# Side-chain replacements in a minibinder for a bacterial cofactor biosynthesis protein

The starting design is a 72-residue minibinder that lays its second and third helices against a mostly loop-built surface of the target, a bacterial dinitrogenase iron-molybdenum cofactor biosynthesis protein.

Target sequence: MKPKILIPLYGSQVAPRFDLSTEVIVVNLGETLPGKREKILVLPHASPDELCRLILTEKVDVVICGGIEEEYFQYLSWKRVQVIDSVIGSSKSAIQHYRNGKLLAGAILPANTID

Starting binder sequence: MRSSRELRRFIRSFRREVRREKRRVRRRGGLSRSEIVRRVYRGVQSLLFEEEGFSEDAWEEVLDAFAEEIRR

Computed backbone of the complex, before any changes:
């Protein structure tokens, strides 16, 4: 079974702060139809409580993020959502590394076009 | 943080804390690179949580500084 991933975004990057993110990408790795694999969801304002609710409602299996407060890390873990935290890099690179089985918490990913 | 000068002061202090934390984490030995990064990030991330005024460019500078200190 292929997981559903959520990444809090800050522009094209994995959000440095989970609690301030208003935009997320949801990637359904089990989806085979083009155009249905990814979607962008927007919160009206930053709310880590609402983001956690979105994660559960969307039935997300894995969260890939930057900094995350211990309270939300433990809550999501208790809800059986895997959290791969402390990731620095673009969201596209994070998804790519995850698909290849190579993404670990604490990954510093190479820049796409800027070095 | 309201100015370029305040951002530079924050980054200088932040780099110092990253170096200090990296030194503490590496004393354990036997950790992979990603585990060192994760522990250092977690050790300093409270400083990031106290800052609500960083622009996208400022956040990029802060995270670049972190990455540079880890690579040293």
């Amino acid at each position: 079974m292929k997981p559903k991933i959520l990444i809090p975004l800050y522009g094209s990057q994995v959000a440095p702060r989970f609690d301030l993110s208003t935009e997320v990408i949801v990637v359904n790795l089990g989806e085979t139809l083009p155009g249905k694999r990814e979607k962008i969801l927007v919160l009206p304002h930053a709310s880590p409580d609402e983001l956690c609710r979105l994660i559960l409602t969307e039935k997300v299996d894995v969260v890939i993020c930057g900094g995350i407060e211990e309270e939300y890390f433990q809550y999501l873990s208790w809800k059986r959502v895997q959290v791969i935290d402390s990731v620095i890099g673009s969201s596209k690179s994070a998804i790519q590394h995850y698909r290849n089985g190579k993404l670990l918490a604490g990954a510093i990913l190479p820049a796409n076009t800027i070095d | 943080m309201r100015s370029s000068r305040e951002l530079r002061r924050f980054i200088r202090s932040f780099r110092r804390e990253v170096r200090r934390e990296k030194r503490r984490v590496r004393r354990r030995g036997g950790l992979s690179r990603s585990e060192i990064v994760r522990r250092v990030y977690r050790g300093v991330q409270s400083l990031l949580f106290e800052e609500e005024g960083f622009s996208e460019d400022a956040w990029e500078e802060v995270l670049d500084a972190f990455a540079e200190e880890i690579r040293r």

From helix 2, binder Y41 rests against target G66, G67, S86 and I88, while F49 lies along target R17 and G67 to E69. From helix 3, binder W59, L63, F66, A67 and I70 cover a stretch formed by target Y10, P16, R17, I88 and I108.

All the structures, and every gain, loss or unchanged result, are computed estimates rather than measurements. Each step makes replacements in the parent sequence, the best binder design up to that point, and is compared with it.

## Step 1

Q: What do F49E and W59D do to the starting design?

A: They are predicted to be severely damaging, leaving no reliable bound arrangement. In the parent, both aromatic rings lie against target R17, with W59 also covering target Y10 and P16. Carboxylates probably cannot replace these broad surfaces, even near an arginine.

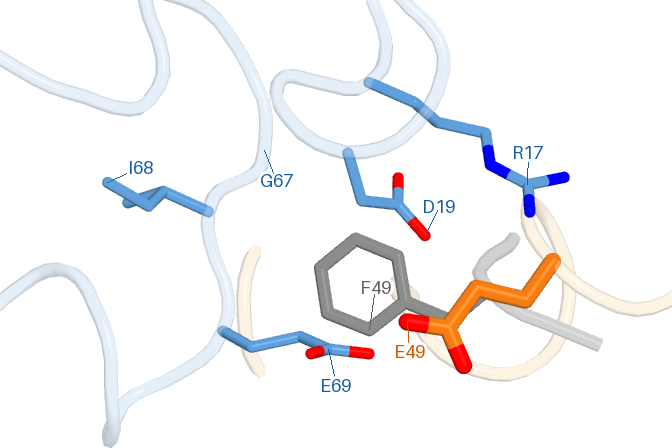
F49E near target R17, D19 and G67 to E69, with the old side chain gray, the new one orange and target residues blue. Dashes in these pictures mark polar contacts in a single prediction; the description keeps to bonds found in a majority of the models.

## Step 2

Q: How does the design fare with R42F and F66I?

A: Computed binding goes down sharply, and the binder cannot be placed with confidence. R42F removes a salt bridge to target D85, while F66I shrinks a helix 3 residue touching target I88 and I108. Either loss could be responsible.

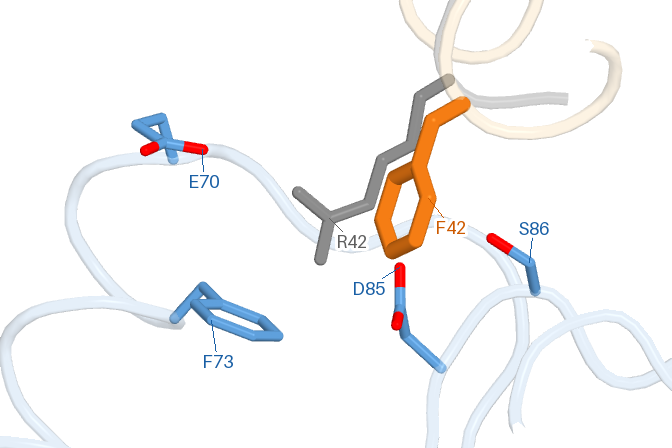
R42F laid onto the earlier design's pose, near target E70, F73, D85 and S86.

## Step 3

Q: What follows from Y41S with F49R?

A: Predicted affinity falls steeply, again with no trustworthy pose. Serine lacks the ring that spans target G66, G67, S86 and I88, and arginine at binder position 49 would bring positive charge close to target R17.

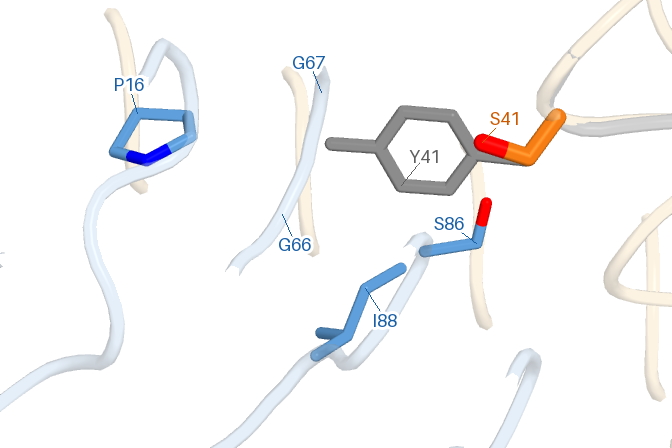
Y41S laid onto the earlier design's pose, near target P16, G66, G67, S86 and I88.

## Step 4

Q: What about Y41F with F49L?

A: The modelled interaction gets weaker. F41 keeps the tyrosine's packing but, lacking a hydroxyl, drops the hydrogen bonds to the backbone of target P16 and G67. L49 still reaches target R17 and E69 but leaves G67 and I68 uncovered. The two effects cannot be separated here.

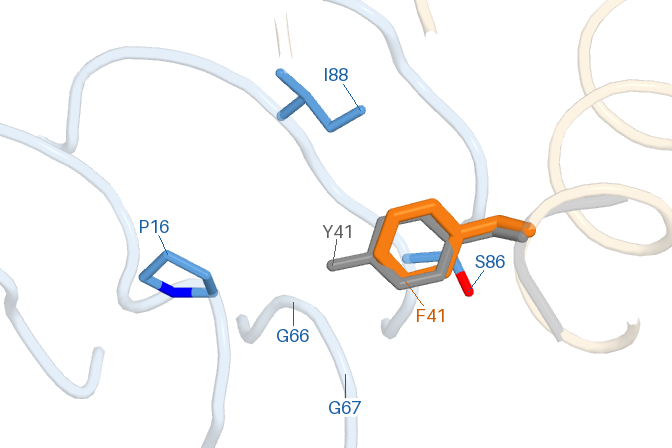
Y41F beside target P16, G66, G67, S86 and I88.

## Step 5

Q: How do Q45W and E50L affect the helix 2 interface?

A: The variant is a poorer predicted binder. W45 lies against target R17 and G67 to E69 but gives up the glutamine's hydrogen bond to the I68 backbone. Binder position 50 only grazes the target before and after. Despite small gains elsewhere, binder R42 loses its salt bridge to target D85, so the added bulk may disturb useful polar contacts.

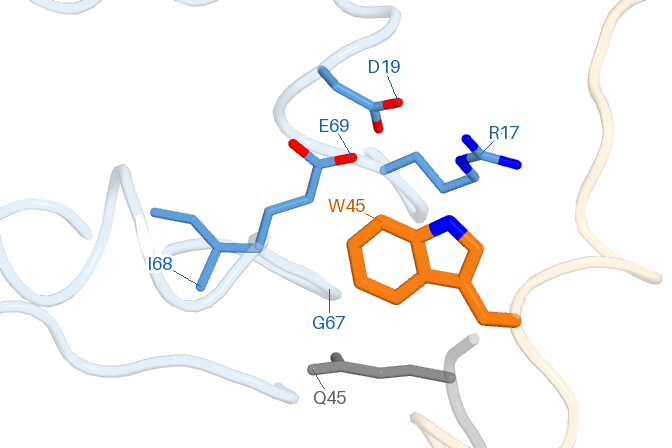
Q45W beside target R17, D19 and G67 to E69.

## Step 6

Q: What is the effect of R28E with V37A?

A: Predicted affinity rises, and this variant becomes the parent sequence. Binder position 28, in helix 1, has no lasting target contact either way. A37, in helix 2, stays against target G106 but no longer reaches I108. The contacts do not explain the gain, although alanine generally suits a helix better than valine.

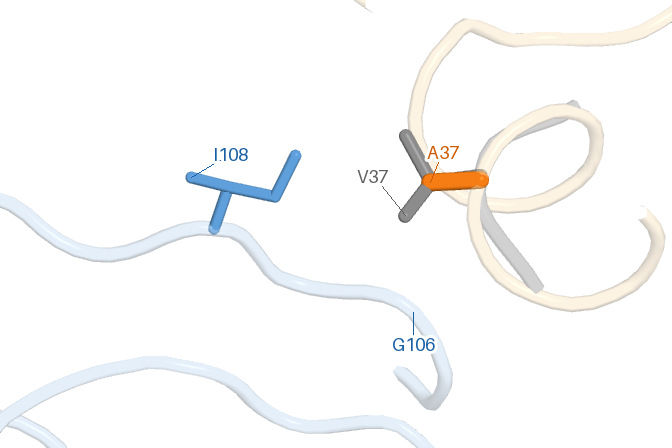
V37A beside target G106 and I108.

## Step 7

Q: What happens with F49M and E56K?

A: The pair is predicted to be tolerated, with little change, and the parent stays. Long, flexible methionine reproduces the phenylalanine's contacts with target R17 and G67 to E69. In helix 3, K56 still touches target Y10 and hydrogen-bonds to it through the binder backbone, which may be why reversing the charge matters little.

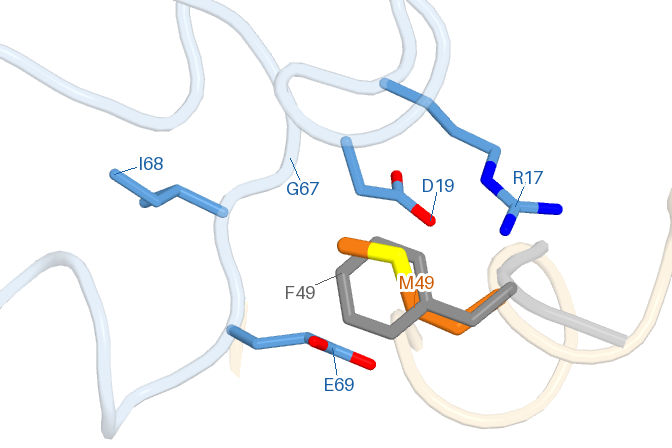
F49M beside target R17, D19 and G67 to E69.

## Step 8

Q: How do the neighboring replacements Y41R and R42H fare?

A: Computed binding goes down. R41 keeps a hydrogen bond to the target P16 backbone but loses touch with G67 and I88. In this parent, binder R42 forms salt bridges with target E70 and D85 and leans on F73. Shorter, largely uncharged histidine retains only a hydrogen bond to D85, and probably suits this acidic patch less well.

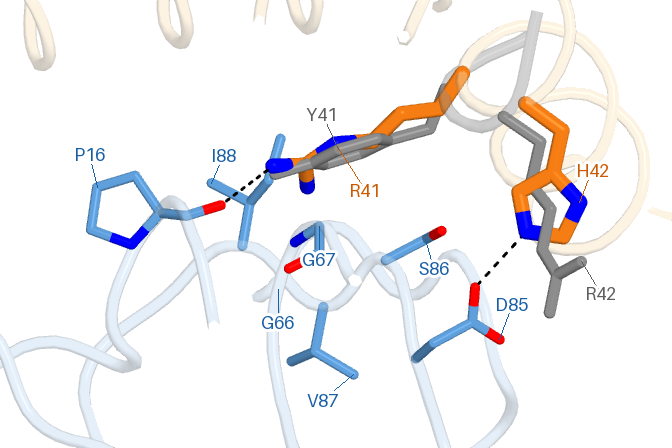
Y41R and R42H near target P16, G66, G67 and D85 to I88.

## Step 9

Q: What comes of Y41F with A67L?

A: The combination is predicted to be highly damaging, with no dependable pose. Binder A67 sits against target I108, where leucine may be too large. F41 remained docked in step 4, which casts suspicion on A67L without proving it responsible.

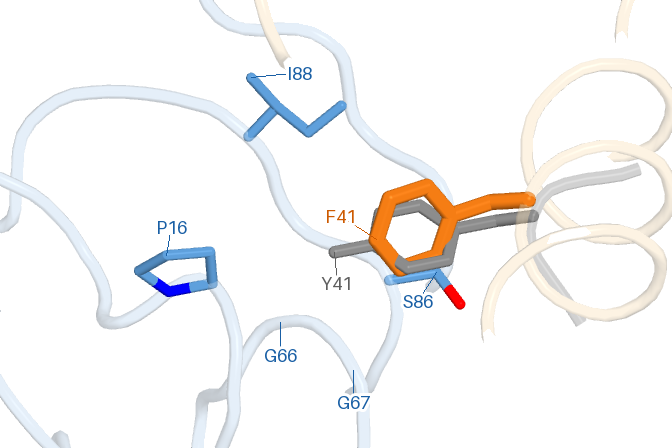
Y41F near target P16, G66, G67, S86 and I88.

## Step 10

Q: What do A37M and L63Y bring?

A: The modelled interaction gets much weaker. M37 touches only target G106, as alanine does. Y63 keeps target P16 and I88 and adds a hydrogen bond to the V14 backbone, but binder W59 loses target R17 and binder F66 loses target I108. The larger side chains may pry helix 3 out of place.

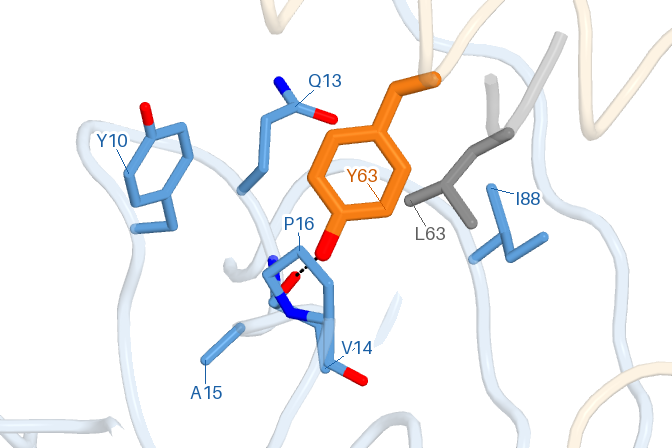
L63Y among target Y10, Q13 to P16 and I88.

## Step 11

Q: How does Y41H with E56Q compare with the parent?

A: It is a better predicted binder and becomes the parent sequence. H41 touches target S86 and I88 but gives up the glycines and the tyrosine's hydrogen bonds, so those bonds appear dispensable. Q56 meets target Y10 just as glutamate does. These contacts leave the improvement unexplained.

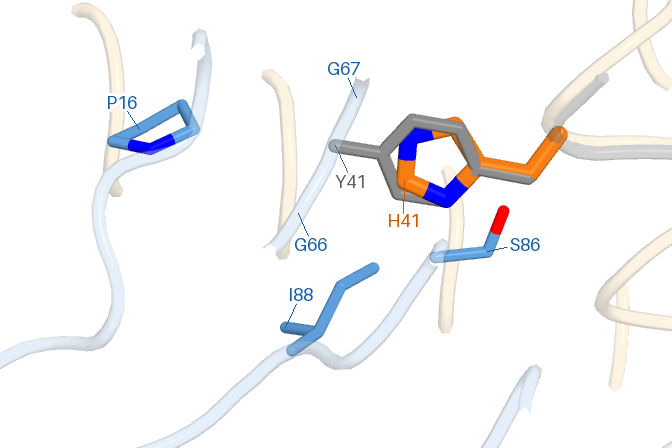
Y41H beside target P16, G66, G67, S86 and I88.

## Step 12

Q: What results from L48I and F49T at the end of helix 2?

A: Predicted affinity falls a long way. Both positions keep their backbone hydrogen bonds to target R17, and I48 gains some packing there. However, the short T49 side chain reaches only target E69, abandoning R17, G67 and I68. Both new residues are also beta-branched, which may strain the helix.

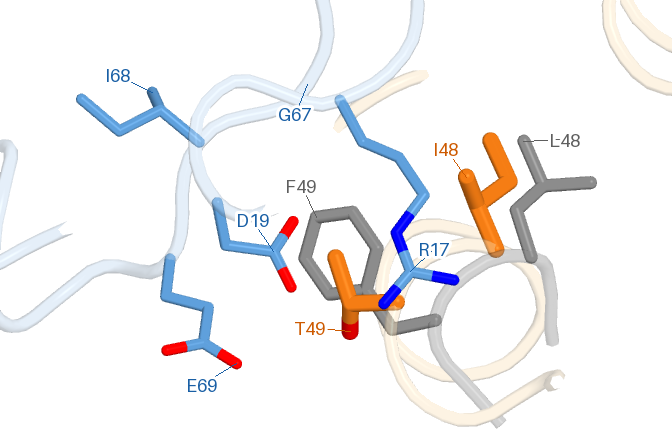
F49T and L48I beside target R17, D19 and G67 to E69.

## Step 13

Q: What do R38A and R42W do together?

A: Computed binding goes down greatly, and the binder shifts on the target. In this parent, both helix 2 arginines form salt bridges with target D85, and R42 also pairs with target E70. A38 merely brushes target S86, and W42 hardly reaches target I68. The lost charge pairing probably helps set the binder's position.

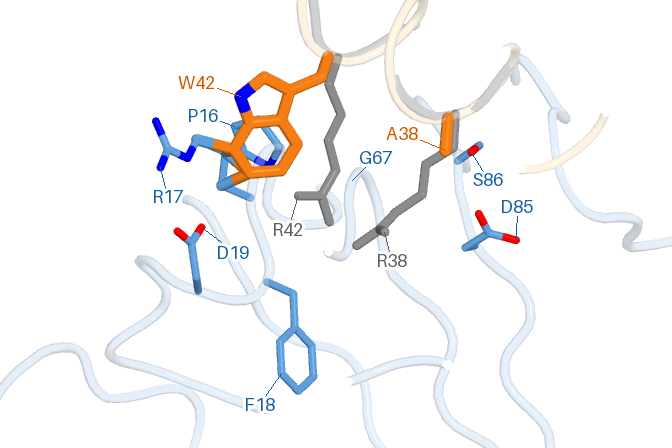
R42W and R38A, with the old binder laid onto the new pose, near target P16 to D19, G67, D85 and S86.

## Step 14

Q: And L48I paired with F49I?

A: This is a far poorer predicted binder. I48 loses its backbone hydrogen bond to target R17, while I49 holds R17 but leaves target G67 to E69. Binder F54 and Q56 also lose their hydrogen bonds to target Y10. As in step 12, branching close to the backbone may fit badly, though the shared L48I prevents blaming position 49 alone.

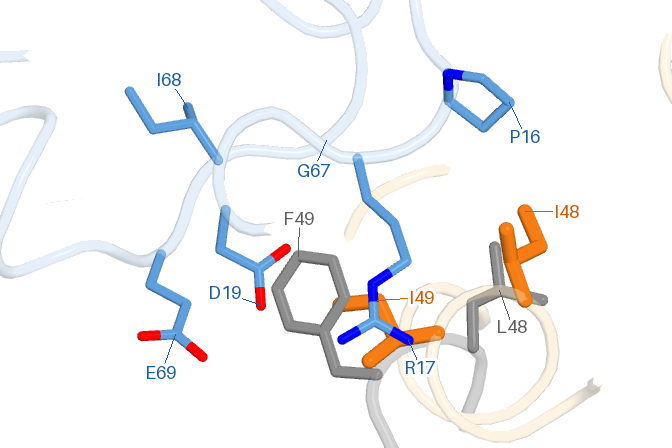
F49I and L48I beside target P16, R17, D19 and G67 to E69.

## Step 15

Q: What is the outcome of H41S with L48M?

A: The modelled interaction gets markedly weaker. S41 hydrogen-bonds to target S86 but no longer covers I88, while M48 preserves the backbone bond to target R17. Elsewhere, binder D57 gains target Y10, but binder R38 loses its salt bridge to target D85. Together with step 3, this suggests serine is too small for position 41.

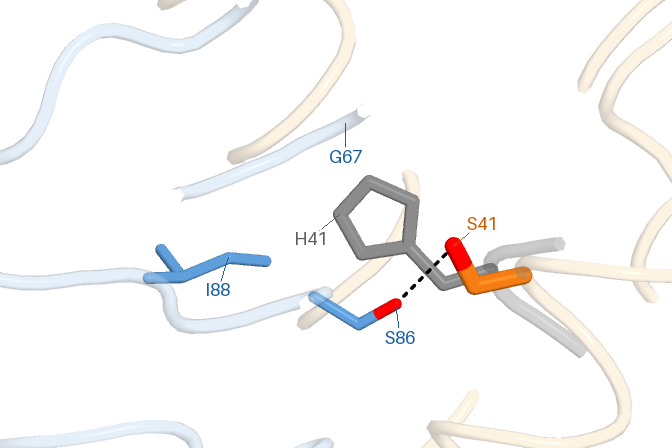
H41S beside target G67, S86 and I88.

## Step 16

Q: How do H41F and E60L change the picture?

A: They are predicted to be advantageous, and both enter the parent sequence. F41 adds target G66 and G67 to the histidine's contacts, plausibly because glycines let a flat ring approach closely. In helix 3, E60 has no persistent contact, whereas L60 nestles against target Y10, Q13 and P16. Binder D57 now hydrogen-bonds to target Y10 in place of F54 and Q56, and binder F49 gains target D19 while losing its backbone bond to R17. Added nonpolar contact is a likely explanation, but neither replacement is isolated.

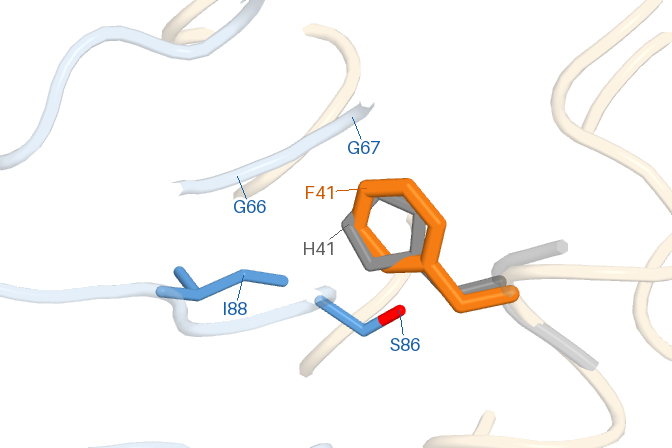
H41F beside target G66, G67, S86 and I88.

## Step 17

Q: What happens when F49M accompanies E51N?

A: Predicted affinity falls, so the parent stays. M49 covers target R17 and G67 to E69 but misses D19. In the binder loop, N51 keeps the backbone hydrogen bond to target R17 but removes a negative charge near it. Since F49M is tolerated in step 7, the cause may be E51N or the changed surroundings.

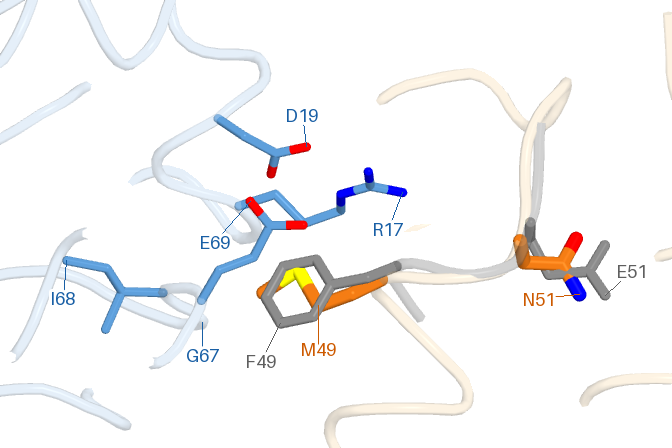
F49M and E51N near target R17, D19 and G67 to E69.

## The best design and what the target wants

The best design comes from step 16 and carries R28E, V37A, Y41F, E56Q and E60L. It is a far better predicted binder than the start, with a confidently modelled interface.

Final binder sequence: MRSSRELRRFIRSFRREVRREKRRVRREGGLSRSEIARRVFRGVQSLLFEEEGFSQDAWLEVLDAFAEEIRR

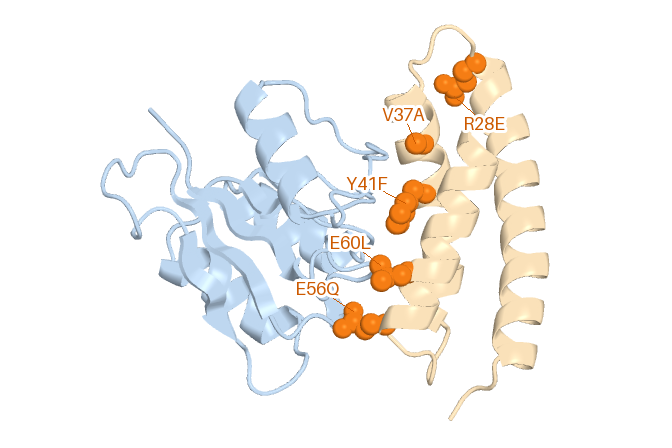
The whole final complex, with the target pale blue, the binder pale orange and side chains that differ from the start as orange spheres.

Because the replacements come in pairs, preferences at single positions are inferences. On helix 2, the predictions favor a ring at binder position 41 against target S86 and I88, with no need for a hydroxyl. They favor phenylalanine at 49 along target R17 and G67 to E69, with methionine sometimes acceptable. Arginines at 38 and 42 suit the region around target D85 and E70, Q45 supplies a hydrogen bond to the target I68 backbone, and L48 and E51 hold target R17 through their own backbones.

On helix 3, the predictions favor nonpolar W59, L60, L63 and F66 over target Y10, P16 and I88, while position 56 accepts varied polar residues. Alanine suits binder positions 37 and 67, facing target G106 and I108.

They disfavor variants with serine or arginine at 41, charge at 49 or 59, beta-branching at 48 and 49, loss of R42, or extra bulk at 37, 45, 63 and 67.